# Designing a minibinder against transcription factor E

The target is transcription factor E from Thermoproteota, or possibly one domain of it. The site is a mostly helical surface, with some strand and loop, where hydrophobic side chains lie among charged ones.

Target sequence: MEQLYTFIERLYGPETREVLRILYESGQELTEEQMAEKTGLKFNVIRRALNKLMESGFVIYRKQRDPDTGRLIFYWRVNFENLRPALVARKKAVIEKLRLRLEYERDNIFYTCPTDGLRFTFDEAMEYGMICPRCGSPLEPDERQEQIVSILEEVIQKLEEEIAKEERRG

The binder has 75 residues and meets the site with two helices and the loop between them.

Starting design: MSESKSEEIEELEKELKEDFEKSFSIFLKIMKIYNISNAGSSEDLIEIIKDLVIDIFLIFFFLPIIPSKAEKEKQ

Predicted complex (target, then binder):
Amino acid sequence: MEQLYTFIERLYGPETREVLRILYESGQELTEEQMAEKTGLKFNVIRRALNKLMESGFVIYRKQRDPDTGRLIFYWRVNFENLRPALVARKKAVIEKLRLRLEYERDNIFYTCPTDGLRFTFDEAMEYGMICPRCGSPLEPDERQEQIVSILEEVIQKLEEEIAKEERRG
Amino acid sequence: MSESKSEEIEELEKELKEDFEKSFSIFLKIMKIYNISNAGSSEDLIEIIKDLVIDIFLIFFFLPIIPSKAEKEKQ
Repeated sequence: MEQLYTFIERLYGPETREVLRILYESGQELTEEQMAEKTGLKFNVIRRALNKLMESGFVIYRKQRDPDTGRLIFYWRVNFENLRPALVARKKAVIEKLRLRLEYERDNIFYTCPTDGLRFTFDEAMEYGMICPRCGSPLEPDERQEQIVSILEEVIQKLEEEIAKEERRG
Repeated sequence: MSESKSEEIEELEKELKEDFEKSFSIFLKIMKIYNISNAGSSEDLIEIIKDLVIDIFLIFFFLPIIPSKAEKEKQ
């Protein structure tokens, strides 16, 4: 769990890590008011954290009408029940992003600066006169493009296999 | 009761290890592309890396818990 909290802190900040931690460790649903009491954080900070966690698939909520006030109360919890659909959806989104990157790699010819490693498309390199705009070194053909394409194709195939396996699970 | 929960747990643990290894391998391959591409135009890869790391943590920390929690709630 400590590594997950470190990751969430680096990705979304320490307040979001704290909100996830109290939801996970409490083992029950919590309202925003309960989270504010447990963390000392302000409501707007908690709401932003919860929205980030929900978008990433870590938390979900349900609504219940308060019989005393008539207002809707949101109860938040860690997303144990919808985990598999969330993983499938994220992997499909990753495949789409990878296919766009693969198309970009296949549709261009690349050049690199041997001094600083900057990478340019052929059109950019021609605009610069085949010279690196940062350091002035002559640009060279990029020899890593075939490797990048091969890796992208392999990763897409592996993700498609994982999705097929998950959808057969259920 | 003959079919033991121990056998179900062992099979789930095996599936988790396989899923983790595959997702981690994919993550490392994308990190390699990120390094080769020299970061300058790699915002798309950064978003992909974030998604993969989230999936890895979800697989590792939540998938084995889901069957156990569902069994517990059935009681």

All structures and binding effects described here are computed, not measured. Changes are always in the binder, and each mutant is built from and compared with the best design so far.

## Ile48 to Tyr and Leu52 to Tyr

This mutant is predicted to bind far more weakly. In the binder's second helix, Ile48 rests against target Lys97 and Leu98, while Leu52 grazes target Val94. Two bulky rings may not fit here, but the mutant has no reliable pose to confirm that.

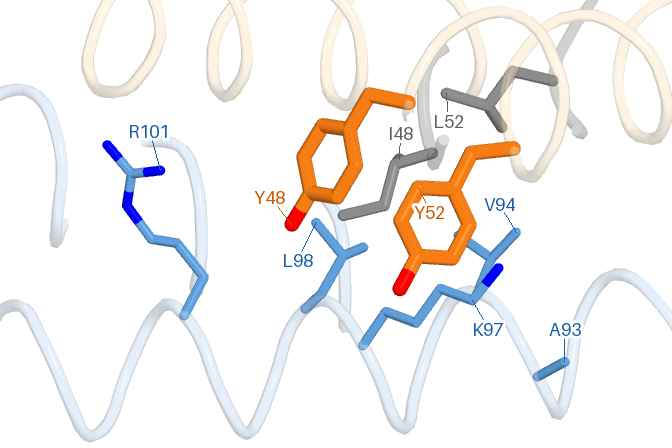
Tyr48 and Tyr52 overlaid on the earlier pose near target Val94, Lys97 and Leu98, with old side chains gray, new ones orange and target residues blue. Dashes in these pictures mark polar contacts in a single prediction; the text counts only contacts that most of the models share.

## Asn38 to Trp and Glu73 to Arg

Predicted binding is reduced. Asn38, in the loop, hydrogen-bonds to the target backbone at Asp116 and Gly117, whereas Trp only brushes target Leu118. Position 73 makes no lasting contact in either form, so the lost bonds are the likelier cause.

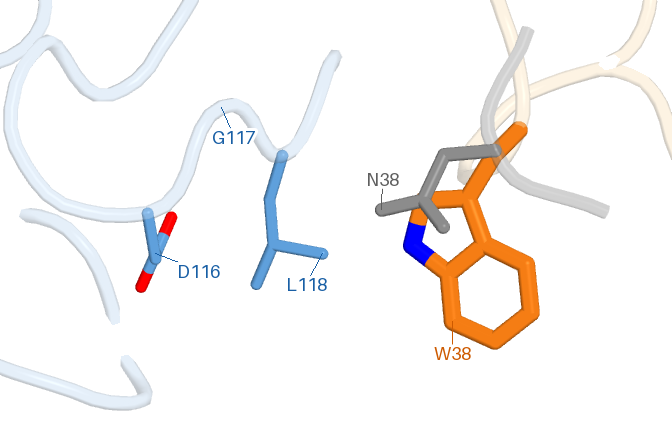
Asn38 to Trp, beside target Asp116, Gly117 and Leu118.

## Leu45 to Gln and Leu58 to Gln

The mutant ranks much lower and cannot be placed with confidence. Both leucines belong to the second helix: Leu45 lies against target Arg101, and Leu58 against target Phe58 and Leu87. Polar amides probably replace this nonpolar packing poorly.

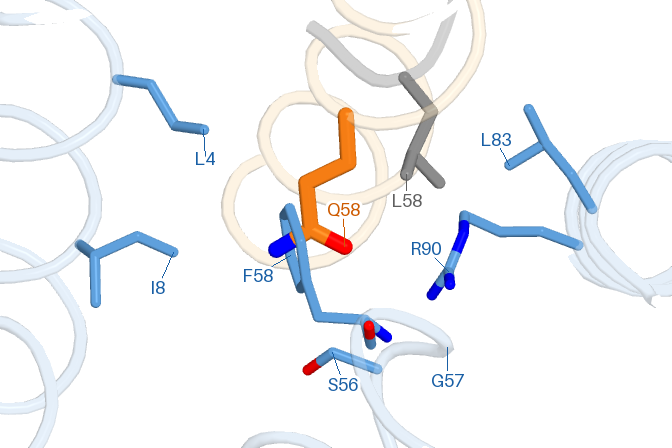
Leu58 to Gln, overlaid on the earlier pose near target Phe58, Leu83 and Arg90.

## Ile26 to Tyr and Ile36 to Leu

This pair is predicted to improve binding and is carried forward. In the first helix, Tyr26 keeps isoleucine's contacts with target Val155 and Leu159, reaches Lys158 and hydrogen-bonds to Glu162. Tyrosine suits such a boundary, offering a ring for packing and a hydroxyl for a polar partner. Leu36 still packs against target Arg144, Gln147 and Ile148, and its backbone now bonds to Arg144. Either change could supply the gain.

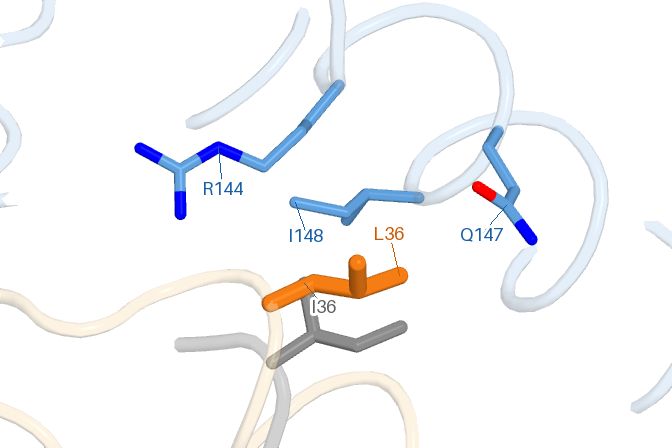
Ile36 to Leu, with target Arg144, Gln147 and Ile148.

## Lys22 to Leu and Lys29 to Glu

Predicted binding is essentially unchanged, and neither change is kept. Both sit in the first helix. Leu22 touches target Glu162 as lysine does. Glu29 turns a salt bridge with target Glu154 into a like-charge pairing, but also removes one with target Lys158, so the effects may offset each other.

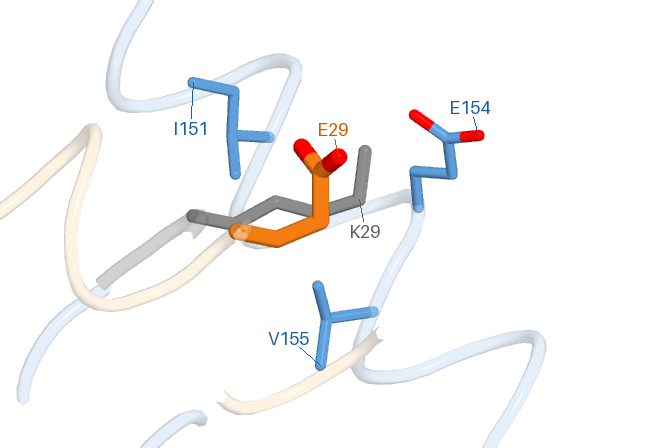
Lys29 to Glu, with target Ile151, Glu154 and Val155.

## Leu52 to Lys and Phe62 to Ile

The mutant comes out far behind in the prediction, with no dependable pose. Phe62, in the second helix, covers target Val78, Phe80 and Leu83, a patch that the smaller isoleucine may underfill. Lys52 could also bring an unwelcome charge near target Val94.

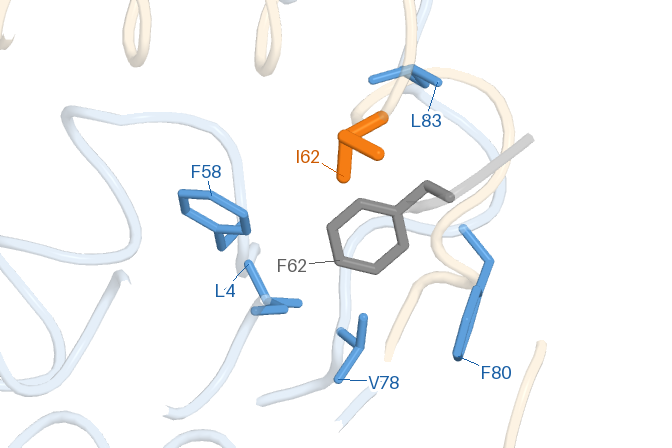
Phe62 to Ile, overlaid on the earlier pose near target Val78, Phe80 and Leu83.

## Asn38 to Ile and Asp55 to Ser

These changes are predicted to impair binding severely. Ile38 cannot make asparagine's side-chain hydrogen bond to the backbone of target Gly117. In the second helix, Ser55 gives up a salt bridge with target Arg90 and most of the packing against Arg90 and Leu87. Both losses plausibly contribute.

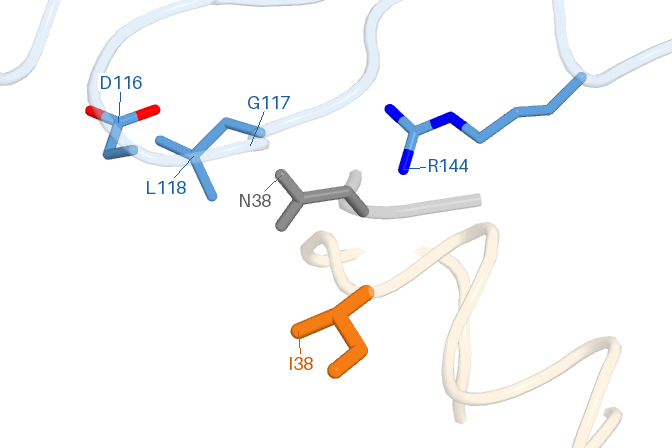
Asn38 to Ile, near target Asp116, Gly117 and Leu118.

## Leu12 to Pro and Ala39 to Tyr

Predicted binding falls sharply, and the mutant's placement is uncertain. Leu12 and Ala39 only skim target Arg84 and Arg119, respectively, so lost contacts explain little. Proline may disrupt the first helix, or tyrosine may crowd the loop.

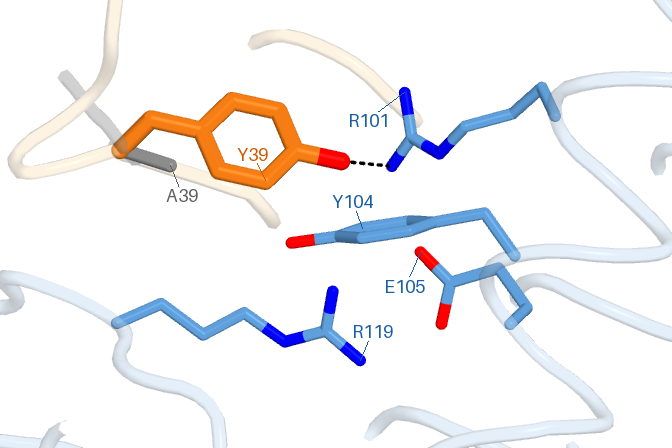
Ala39 to Tyr, near target Arg101, Tyr104 and Arg119.

## Ser41 to Gln and Phe60 to Met

The mutant is predicted to bind more tightly and becomes the best design so far. Ser41, in the loop, hardly reaches target Arg101. Gln41 bonds to it through the binder's backbone, and also hydrogen-bonds to target Arg119, which suits a longer polar side chain. Met60, in the second helix, loses a faint contact with target Gln3, while neighboring binder Phe61 gains target Leu20 and Phe58. The two changes may share the credit.

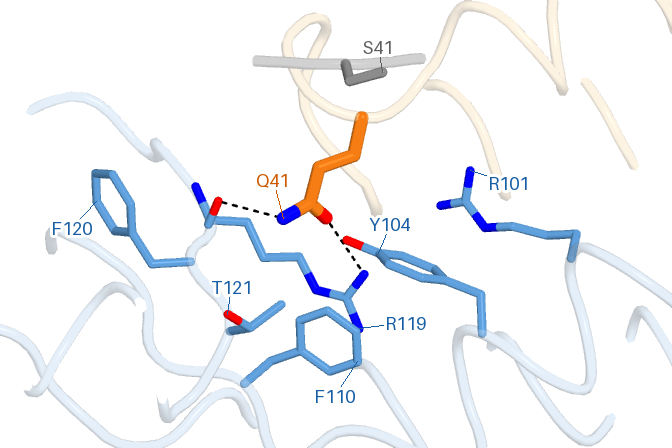
Ser41 to Gln, with target Arg101, Tyr104 and Arg119.

## Val53 to Met and Pro67 to Ser

This mutant ranks higher, so both changes stay. Met53 packs on target Phe7 as valine does, and position 67 has no steady partner before or after. The contacts do not explain the gain. Methionine may fit the ring better, or removing proline may steady the second helix.

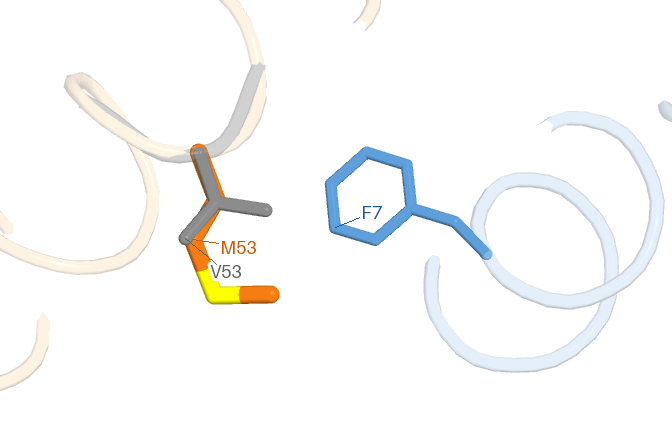
Val53 to Met, beside target Phe7.

## Leu45 to Lys and Phe61 to Tyr

Binding is predicted to be much weaker. Lys45 loses leucine's contact with target Arg101, perhaps through charge repulsion, and the nearby bonds from binder Gln41 and Asp44 to that arginine disappear. Further along the second helix, Tyr61 retains target Met1, Leu4, Tyr24 and Val78 but loses Leu20 and Phe58. Its hydroxyl may be ill suited to this hydrophobic pocket.

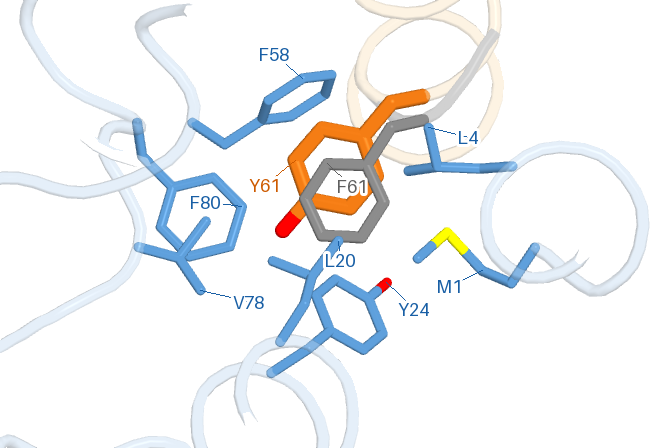
Phe61 to Tyr, among target Leu4, Leu20, Tyr24, Phe58 and Val78.

## Leu16 to His and Leu58 to Lys

The prediction puts this mutant far behind. In the first helix, His16 trades target Leu83 for Arg84. Lys58 hydrogen-bonds to the backbone of target Ser56, but loses Leu87 and brings its positive charge close to Arg90. One new bond probably cannot repay the cost of a charge in largely nonpolar surroundings.

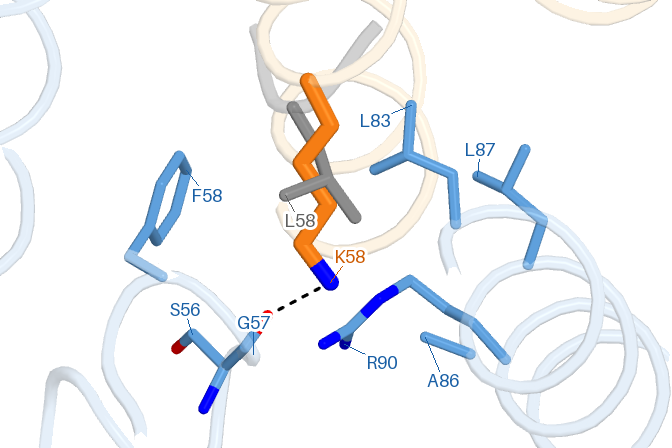
Leu58 to Lys, with target Ser56, Phe58, Leu87 and Arg90.

## Leu12 to Phe and Phe57 to Tyr

The mutant ranks about level and is set aside. Phe12 keeps target Arg84 and adds Leu83. Tyr57, in the second helix, meets the same target residues as phenylalanine: Gln3, Leu4 and Phe7. Both positions appear to tolerate these rings.

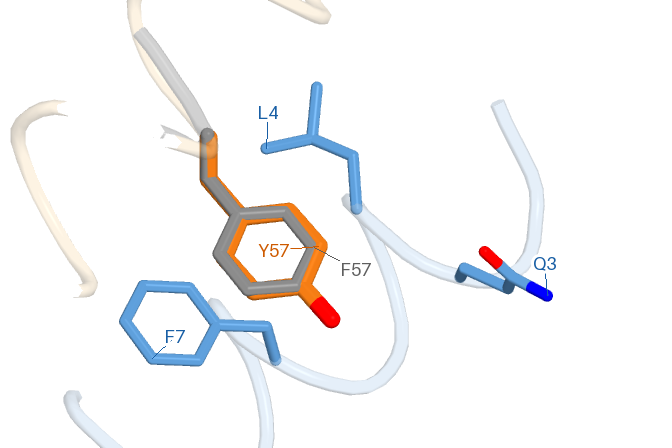
Phe57 to Tyr, with target Gln3, Leu4 and Phe7.

## Asp51 to Tyr and Phe62 to Tyr

Predicted binding barely moves, and the best design so far stands. In the second helix, Tyr51 exchanges salt bridges with target Arg90 and Lys97 for packing against them and Ala93. Tyr62 loses target Val78 but keeps Phe80 and Leu83, and hydrogen-bonds to the backbone of Phe80 and Glu81. Gains and losses seem to balance.

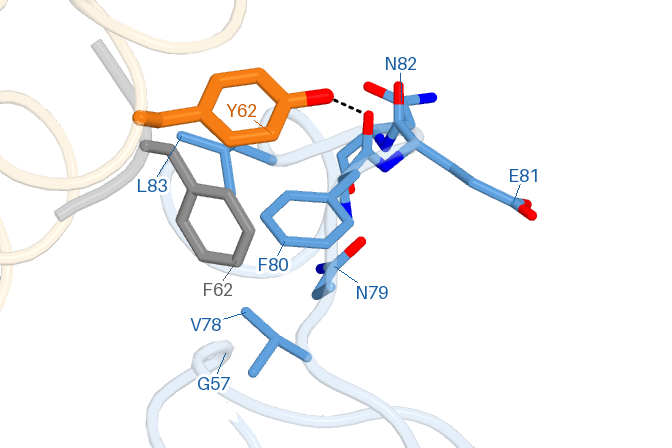
Phe62 to Tyr, with target Val78, Phe80, Glu81 and Leu83.

## Leu36 to Lys and Leu58 to Glu

This pair ranks far lower and yields no trustworthy pose. Lys36 would place a positive charge beside target Arg144, and Glu58 a negative one against target Phe58, Leu83 and Leu87. All three polar replacements of binder Leu58 fare badly in the predictions, suggesting a need for hydrophobic packing, though each comes with a second change.

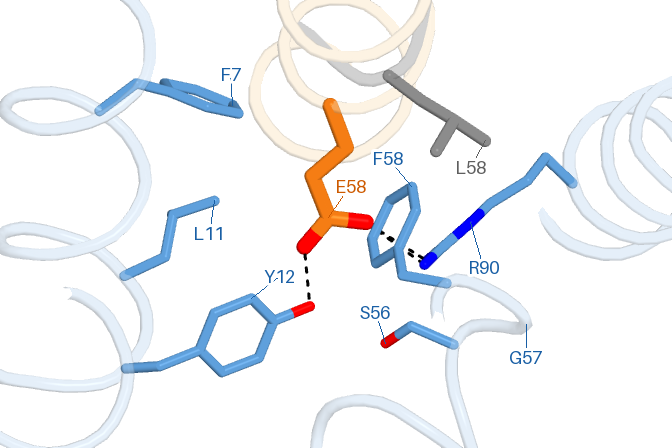
Leu58 to Glu, overlaid on the earlier pose near target Ser56, Phe58 and Arg90.

## The final design

The best design overall carries Ile26 to Tyr, Ile36 to Leu, Ser41 to Gln, Val53 to Met, Phe60 to Met and Pro67 to Ser. It ranks far above the start, and its interface is predicted with confidence. In this model, binder Gln41 bonds to target Arg101 and Glu124 rather than Arg119.

Final sequence: MSESKSEEIEELEKELKEDFEKSFSYFLKIMKIYNLSNAGQSEDLIEIIKDLMIDIFLIMFFLPIISSKAEKEKQ

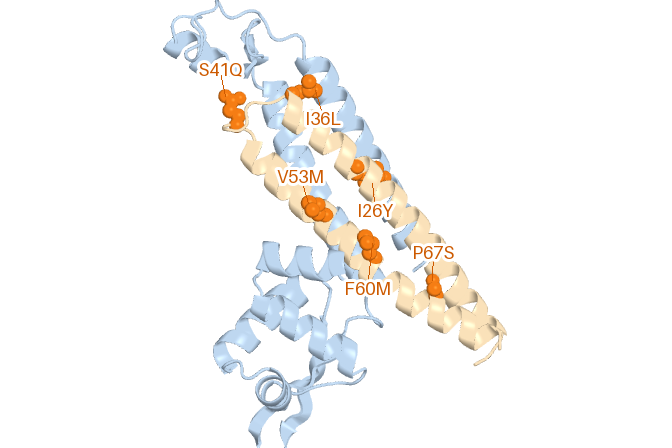
The final complex, with the target pale blue, the binder pale orange and side chains that differ from the start as orange spheres.

## What this target wants from a binder

The predictions favor a hydrophobic face on the second helix: Leu58 against target Phe58 and Leu87, Phe61 in the pocket around target Leu20, and Phe or Tyr at binder positions 57 and 62. Binder Met53 and Ile54 cover target Phe7, while Leu45 and Ile48 supply aliphatic packing near target Arg101 and Leu98.

On the first helix, they favor Tyr26, Ile33 and Leu36 along the target helix from Arg144 to Glu162. Polar contacts complete the interface, with Asn38 and Gln41 in the binder's loop and Asp55 facing target Arg90. Charge at binder positions 22, 29 and 51 appears more negotiable.

Because every change comes paired, the cautions are inferences. The predictions argue against polar residues at binder positions 45 and 58, hydrophobic replacements for Asn38, a smaller side chain at 62, extra bulk at 48 and 52 together, and proline within the first helix.